The target is an ACB domain-containing protein from a leaf beetle (family Chrysomelidae); domains of this family typically bind acyl-CoA esters. The binder is a nanobody, and each variant below is compared with the best design so far, called the parent sequence. Every structure here is a model, and every verdict on binding comes from a computed estimate of the interface, not from an experiment. Whether any of these designs really binds is unknown.

Target sequence: MLFMGVYYQSEQEKKFKTACETARKLSKRTPNNEVIELYSLYKQATVGNINVAKPADEFARKKWEAWHSKRGVTVNKAKEQYVAKVKYLSGVYT

Starting nanobody: QVQLQESGGGLVQAGGSLRLSCAASGSTLSDYLMGWYRQAPGKQREFVAISWLGLTLYAGSVKGRFTISRDNAKNTVYLQMNSLEPEDTAVYYCNVDDGAADYWGQGTQVTVSA

Backbone model:
Amino acid sequence: MLFMGVYYQSEQEKKFKTACETARKLSKRTPNNEVIELYSLYKQATVGNINVAKPADEFARKKWEAWHSKRGVTVNKAKEQYVAKVKYLSGVYT
Amino acid sequence: QVQLQESGGGLVQAGGSLRLSCAASGSTLSDYLMGWYRQAPGKQREFVAISWLGLTLYAGSVKGRFTISRDNAKNTVYLQMNSLEPEDTAVYYCNVDDGAADYWGQGTQVTVSA
Repeated sequence: MLFMGVYYQSEQEKKFKTACETARKLSKRTPNNEVIELYSLYKQATVGNINVAKPADEFARKKWEAWHSKRGVTVNKAKEQYVAKVKYLSGVYT
Repeated sequence: QVQLQESGGGLVQAGGSLRLSCAASGSTLSDYLMGWYRQAPGKQREFVAISWLGLTLYAGSVKGRFTISRDNAKNTVYLQMNSLEPEDTAVYYCNVDDGAADYWGQGTQVTVSA
């Protein structure tokens, strides 16, 4: 059990790091809302629950709201969702 | 603590071009979201462009005319502004989002004459 848990976490981290590298190559045709969604998953995966106050600026608020909507998603689950999202975007926006 | 210094603003005729620069000090992390906002007199500050992990976002009003780029080694973000219109006249602010806080520059004036 412990050994399998460590192995699973190691494999998840490799997939997450690979997805981060793939994200650097995503098409510039990727829509704004998809980039904001990917940002929210990245923040939840790397920081966890949102820990900053809601800003007044409209675009900063959009980023804040997207990250806030991920509250309660575990770091491991956020990494899984990030991996899946990068795969989806890289397939759709070429 | 991050400090931001914008440069490159000025007066230009409609149809012209300018290139803005923003140098960030105090960090070398390539994962920071860096971008540009602008505020015209009597209007709310509005989003222009961001660069994150090689991805870019643009406001609809500038897409195709403005290009954001980034030099991570210099911790600098650029905004190439082409086909400028009088409606682009504003103070342009650099912004860095490190996840914990937003940092803002003092702004650089861009004025586009007819």

Residues are numbered sequentially along each chain, not by an antibody scheme.

In the starting model, the nanobody sits across helical segments of the target and the loops beside them. CDR2 supplies most of the contacts. Its Trp52 lies against the target's Val35, Leu38, Tyr39 and Tyr42, while Leu57 touches the target's Asn32 and Phe59. Leu55 meets Val35, Leu53 meets Arg24, and Ile50 joins the framework residue Phe47 on Phe59. Around this greasy center are polar contacts: Asp31 in CDR1 forms a salt bridge with the target's Arg24, and Asp97 in CDR3 hydrogen-bonds to Tyr39. Leu33 in CDR1 also rests on Tyr39, and the framework's Tyr37 on Asp57.

## Variant 1: T56I

The mutation T56I, in CDR2, is predicted to be harmless but no help, so the parent sequence stays as it is. Thr56 has no lasting contact with the target, and Ile56 only grazes the target's Lys28. The backbone of the binder's Gly99 gains a hydrogen bond to Lys43. The new side chain probably matters little because it finds so little to touch.

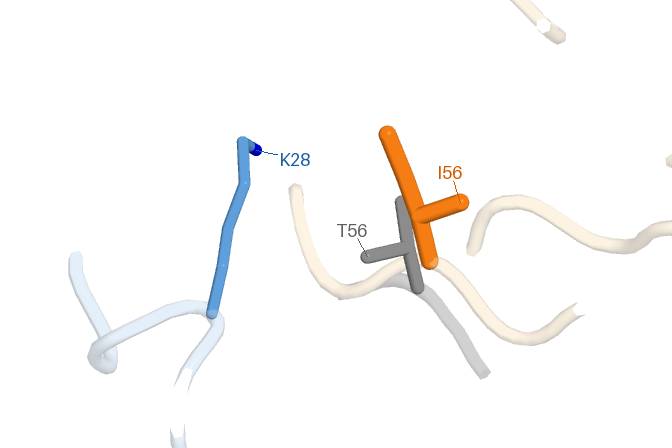
Close-up of T56I, with the old side chain in gray, the new one in orange and the target's Lys28 in blue. Each close-up shows one of several predicted models, with close polar atoms joined by dashes; the text counts only contacts that most of the models share.

## Variant 2: L57I

L57I, also in CDR2, is predicted to improve binding by a large margin, and it enters the parent sequence. Leu57 touches the target's Asn32 and Phe59; Ile57 keeps both and adds Val35. The two side chains are equally greasy but differently branched, so the gain may come from a better fit in this nonpolar patch. The Gly99 backbone again bonds to the target's Lys43.

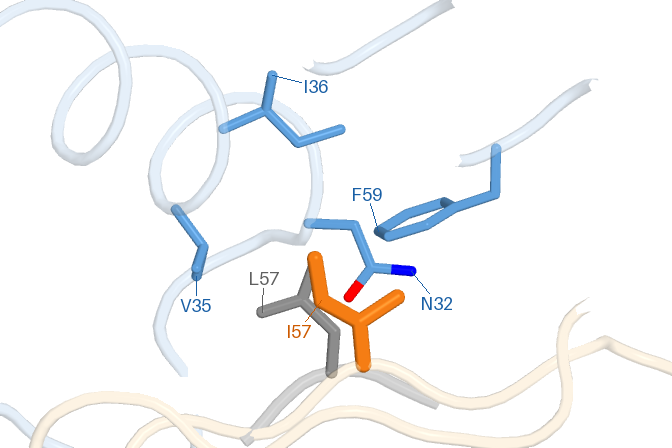
Close-up of L57I with the target's Asn32, Val35, Ile36 and Phe59.

## Variant 3: Y32E/G54S

This variant pairs Y32E in CDR1 with G54S in CDR2. It is more likely to bind than its parent, by the model, and both mutations are carried forward. Residue 32 has no steady contact with the target as either tyrosine or glutamate. At 54, glycine merely brushes Lys28, whereas the serine side chain hydrogen-bonds to the target's backbone at Arg24 and Leu26. That new polar contact may contribute, but the two mutations were not tested apart. The Gly99 bond to Lys43 disappears.

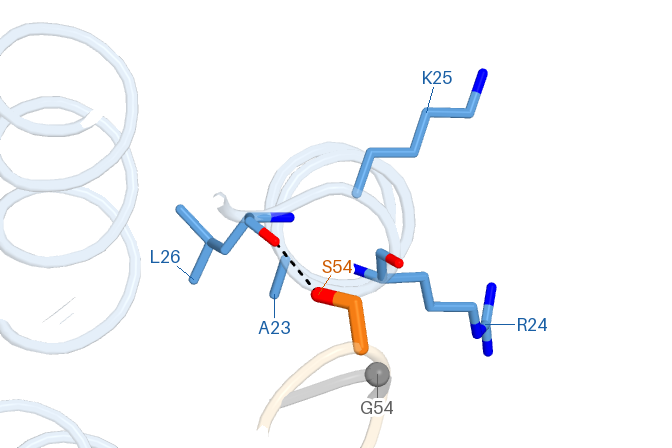
Close-up of G54S with the target's Ala23, Arg24, Lys25 and Leu26.

## Variant 4: S54G/L55T

Here S54G returns glycine to position 54, and L55T changes its neighbor in CDR2. The modelled interaction gets much weaker, and neither mutation is kept. Gly54 loses the hydrogen bonds to the backbone of the target's Arg24 and Leu26. Thr55 still touches Val35 but no longer Leu26, perhaps because it is smaller and more polar than leucine. How much each mutation costs cannot be told from the pair.

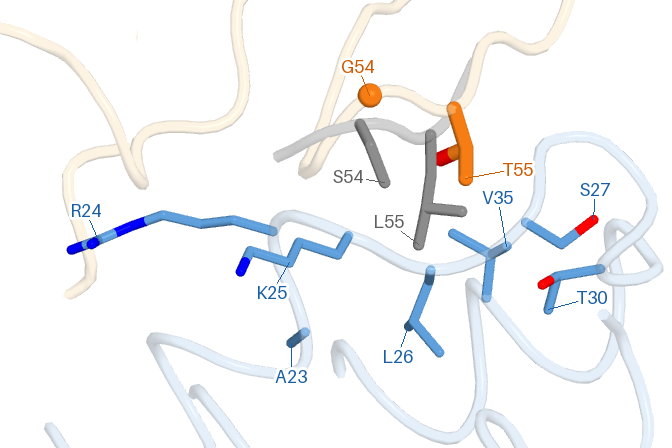
Close-up of S54G/L55T with the target's Ala23, Arg24, Lys25, Leu26, Ser27, Thr30 and Val35.

## Variant 5: W52F

W52F, in the middle of CDR2, is predicted to impair binding severely, and the parent sequence keeps its tryptophan. Trp52 spans the target's Leu38, Tyr39 and Tyr42; Phe52 holds only Tyr39. Phenylalanine is still aromatic but smaller, so the likely loss is one of reach.

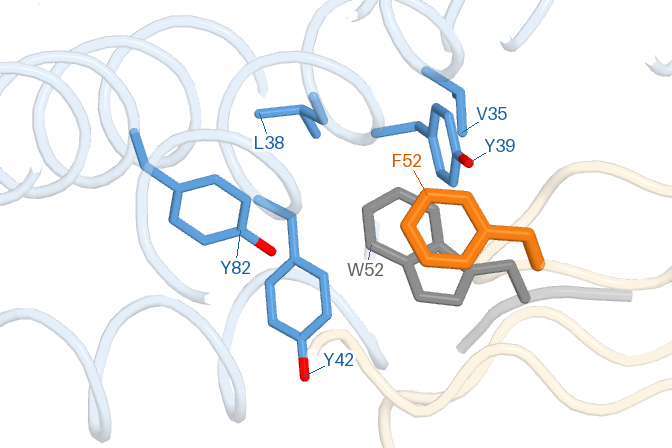
Close-up of W52F with the target's Val35, Leu38, Tyr39, Tyr42 and Tyr82.

## Variant 6: D31N

With D31N, in CDR1, predicted binding is essentially unchanged, and the parent sequence stands. Asp31 forms a salt bridge with the target's Arg24, and Asn31 replaces it with a hydrogen bond to the same residue. The negative charge is gone, but a polar partner for the arginine remains, which may be enough here.

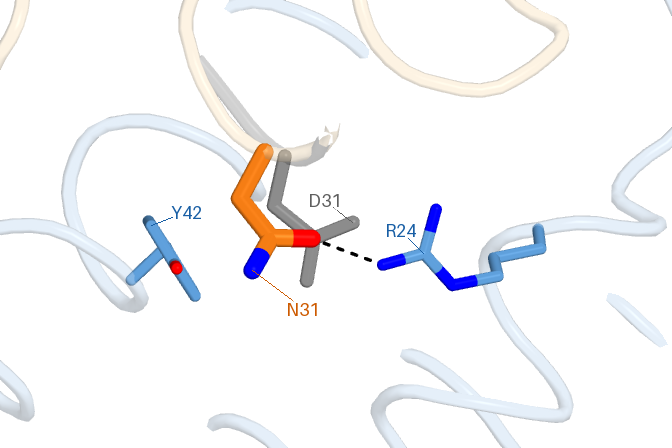
Close-up of D31N with the target's Arg24 and Tyr42.

## Variant 7: D31F/W52V

D31F in CDR1 and W52V in CDR2 are made together. The pair is far less likely to bind, by the model, and is not kept. The salt bridge from Asp31 to the target's Arg24 goes, as do the contacts of Trp52 with Leu38, Tyr39 and Tyr42. Neither new side chain settles into a position the model trusts. Valine is much smaller than tryptophan, so W52V plausibly accounts for part of the loss, but the share due to D31F stays unknown.

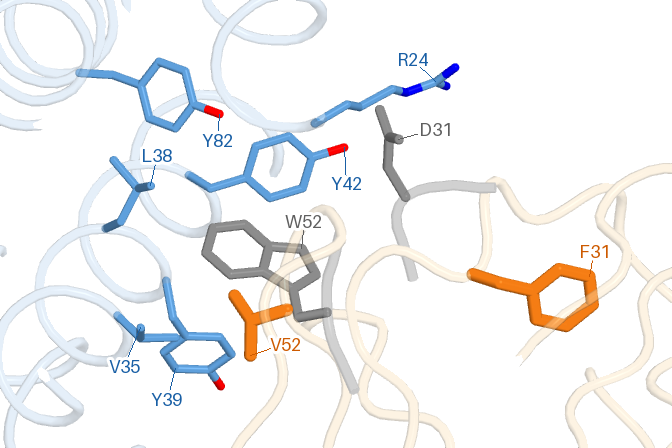
Close-up of D31F/W52V with the target's Arg24, Val35, Leu38, Tyr39, Tyr42 and Tyr82.

## Variant 8: D97S

D97S, in CDR3, leaves the predicted interaction about where it was, so the parent sequence is unchanged. By now Asp97 hydrogen-bonds to the target's Tyr39 and forms salt bridges with Lys43 and Lys63. Ser97 keeps just one hydrogen bond, to Lys63, and the backbone bond from the binder's Phe47 to Asp57 is lost. On contacts alone one would expect a cost, and the model does not show one.

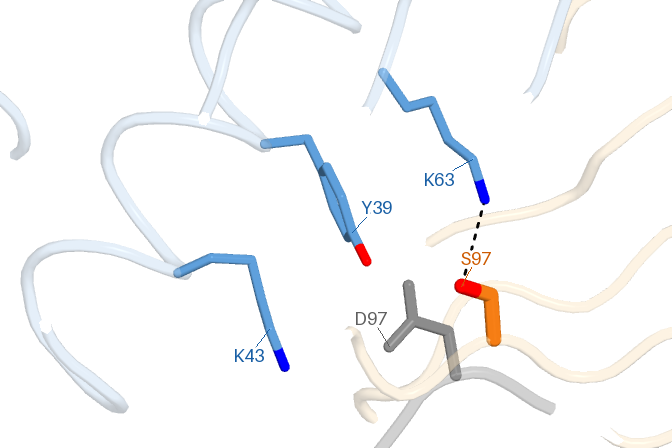
Close-up of D97S with the target's Tyr39, Lys43 and Lys63.

## Variant 9: I57T

I57T revisits position 57 in CDR2 and is predicted to be very harmful; isoleucine stays. Ile57 touches the target's Asn32, Val35, Ile36 and Phe59, while Thr57 reaches only Asn32 and Phe59. Leu55 picks up Thr30, without rescuing the prediction. Threonine is close to isoleucine in shape but more polar, which probably suits this nonpolar surface poorly.

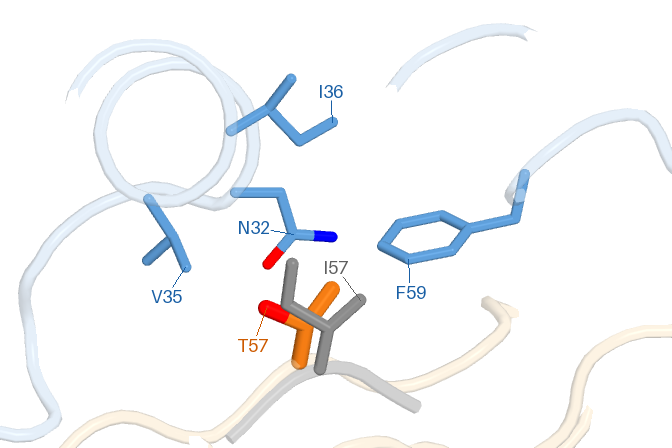
Close-up of I57T with the target's Asn32, Val35, Ile36 and Phe59.

## Variant 10: W52L

W52L puts a greasy but non-aromatic side chain at position 52. The modelled interaction becomes much weaker, and the parent sequence is retained. The tryptophan's contacts with the target's Leu38, Tyr39 and Tyr42 are not replaced, since Leu52 has no reliable placement. Hydrophobicity alone does not seem to be enough here.

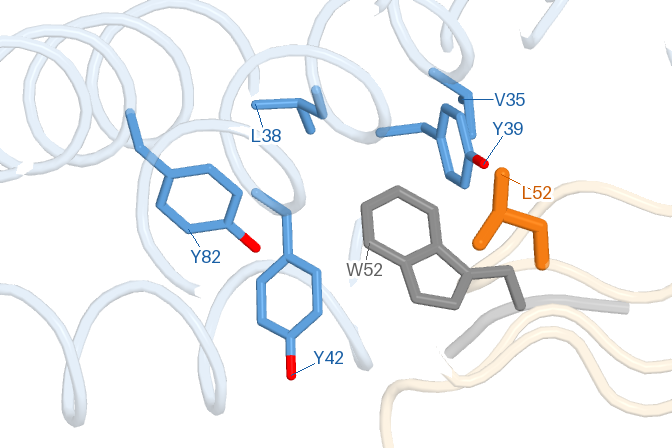
Close-up of W52L with the target's Val35, Leu38, Tyr39, Tyr42 and Tyr82.

## Variant 11: W52T

W52T tries a small, partly polar side chain in the same place. Binding is again predicted to suffer badly, and the mutation is dropped. Thr52 has no dependable position against the target, and the contacts with Leu38, Tyr39 and Tyr42 vanish. Threonine is probably too small to cover what the tryptophan covers.

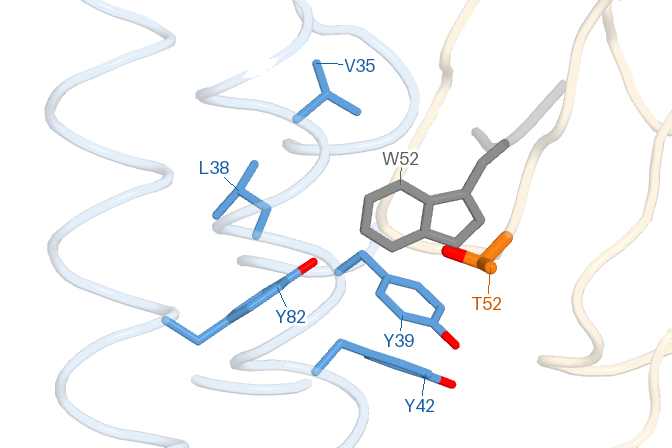
Close-up of W52T with the target's Val35, Leu38, Tyr39, Tyr42 and Tyr82.

## Variant 12: D97W

D97W places a large aromatic ring in CDR3 where the parent sequence has an acid. It is much less likely to bind, by the model, so Asp97 stays. Trp97 lies against the target's Tyr39, Lys63 and Trp67, and Leu33 gains a contact with Lys63. In exchange, the polar contacts with Tyr39, Lys43 and Lys63 are lost, along with the Phe47 backbone bond to Asp57. Since D97S also gives up the charge at little predicted cost, the bulk of tryptophan is the likelier problem.

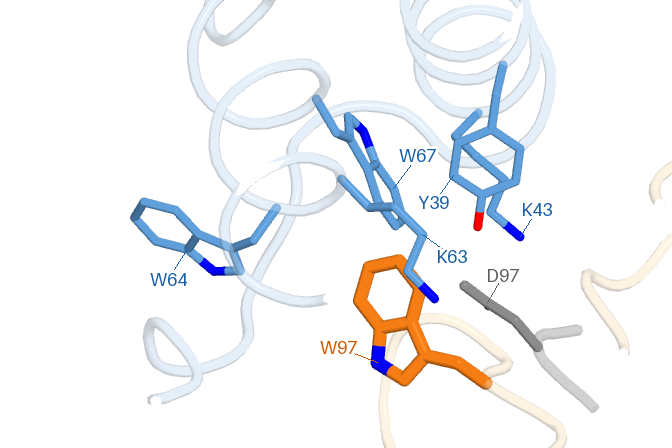
Close-up of D97W with the target's Tyr39, Lys43, Lys63, Trp64 and Trp67.

## Variant 13: L55F

L55F, in CDR2, is predicted to be helpful, and phenylalanine joins the parent sequence. Leu55 touches the target's Leu26 and Val35; Phe55 keeps both and adds Thr30. The larger nonpolar side chain presumably covers more of the surface. The Gly99 backbone bond to Lys43 also returns.

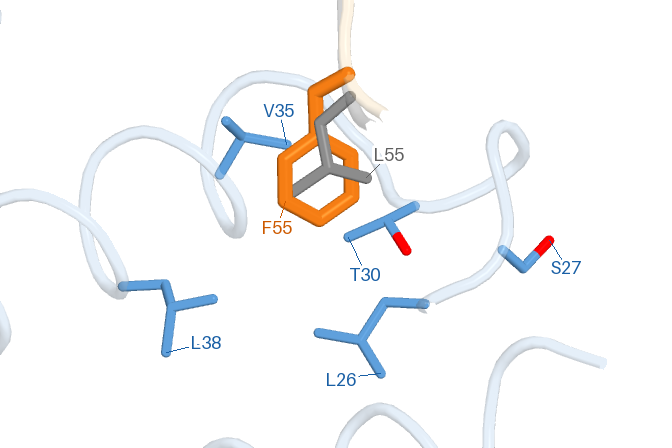
Close-up of L55F with the target's Leu26, Ser27, Thr30, Val35 and Leu38.

## Variant 14: L53P/A100F

L53P in CDR2 is combined with A100F in CDR3. Predicted binding falls sharply, and both mutations are set aside. Leu53 rests on the target's Ala23 and Arg24, and Ala100 makes only slight contact with Val47 and Asn51. Neither replacement is placed with confidence. Proline is rigid and may disturb the loop, but the pair does not show which mutation does the damage.

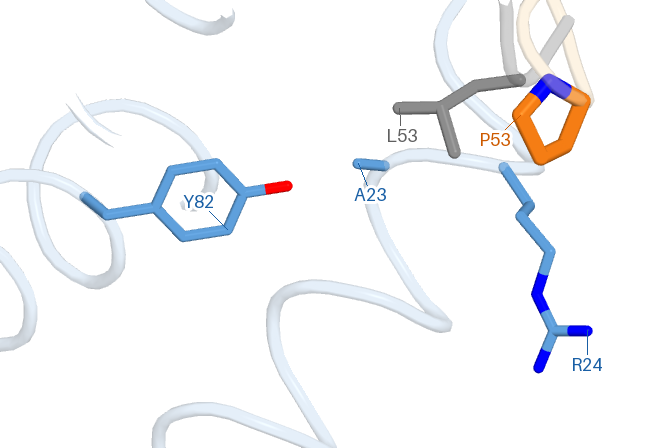
Close-up of L53P with the target's Ala23, Arg24 and Tyr82.

## Variant 15: D98A

D98A, in CDR3, is predicted to improve binding and is carried forward. Asp98 has no steady contact with the target, and Ala98 comes only marginally near Lys43. Elsewhere, the Ser54 backbone gains a hydrogen bond to the target's Lys28, and Asp97 now also rests against Tyr39. These changes are distant or modest, and the contacts do not really explain the gain.

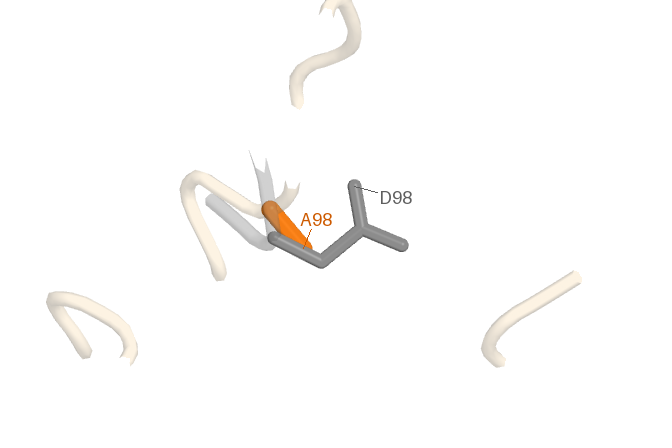
Close-up of D98A, where no target residue is close enough to be drawn.

## Variant 16: W52D

W52D places a charged acid at position 52. The prediction is strongly unfavorable, and the tryptophan remains. In the current parent sequence, Trp52 covers the target's Val35, Leu38, Tyr39 and Tyr42; Asp52 has no trustworthy position among them. A small, charged side chain is likely a poor match for a mostly greasy, aromatic surface.

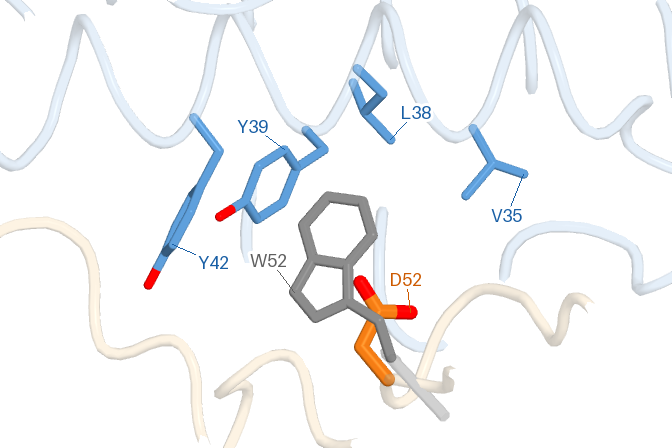
Close-up of W52D, laid onto the earlier design's pose, with the target's Val35, Leu38, Tyr39 and Tyr42.

## Variant 17: L33Y/I50T

L33Y in CDR1 comes with I50T in CDR2. Together they are predicted to impair binding, and neither is adopted. Tyr33 keeps the contact with the target's Tyr39 and adds Lys63, while Thr50 still touches Phe59. The framework's Tyr37 loses its contact with Ala60. Threonine's greater polarity may suit Phe59 less well, but the two mutations cannot be separated.

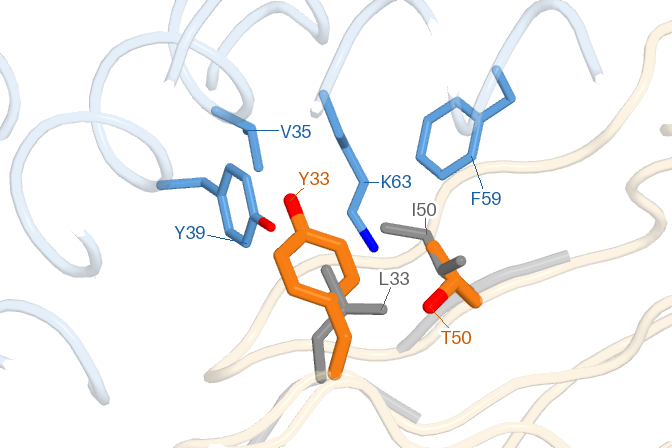
Close-up of L33Y/I50T with the target's Val35, Tyr39, Phe59 and Lys63.

## The best design and what this target wants

The best design overall is the parent sequence as D98A left it, carrying Y32E, G54S, L55F, L57I and D98A. By the model, it is far more likely to bind than the starting nanobody.

Final design: QVQLQESGGGLVQAGGSLRLSCAASGSTLSDELMGWYRQAPGKQREFVAISWLSFTIYAGSVKGRFTISRDNAKNTVYLQMNSLEPEDTAVYYCNVDAGAADYWGQGTQVTVSA

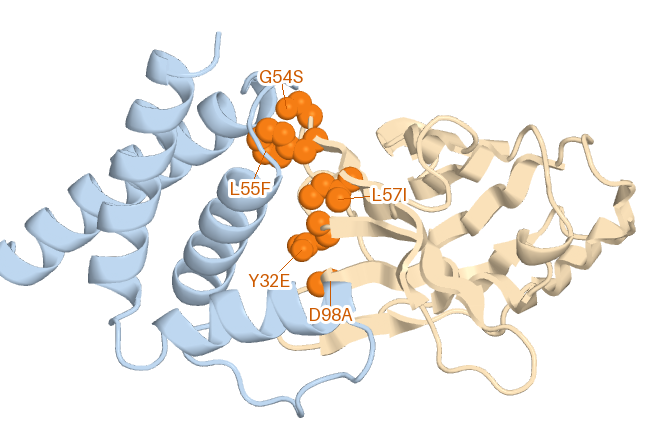
The whole final complex, with the target in pale blue, the binder in pale orange and the side chains that differ from the start as orange spheres.

The predictions favor a binder that presses a broad, nonpolar CDR2 against this target. Position 52 is the clearest case: it wants tryptophan, whose contacts run over Val35, Leu38, Tyr39 and Tyr42. Phenylalanine, leucine, threonine and aspartate each cost a great deal there, as did valine when paired with D31F. Position 57 wants a greasy side chain, with isoleucine preferred to leucine and threonine strongly disfavored. Position 55 favors phenylalanine over leucine; threonine did badly there, though only alongside S54G.

Around that core, polar side chains suit the target's basic residues. Position 31 can be aspartate or asparagine facing Arg24. Position 97 accepts aspartate or serine near Lys43 and Lys63, but a bulky tryptophan is best avoided. Alanine is preferred to aspartate at 98, for reasons the contacts leave open.

Other lessons are more tentative. Serine at 54 looks useful for its bonds to the target's backbone, but it was only ever changed together with another residue. Keeping Leu33, Ile50, Leu53 and Ala100 is the safer choice, since the paired changes there were unfavorable, though no single mutation can be blamed.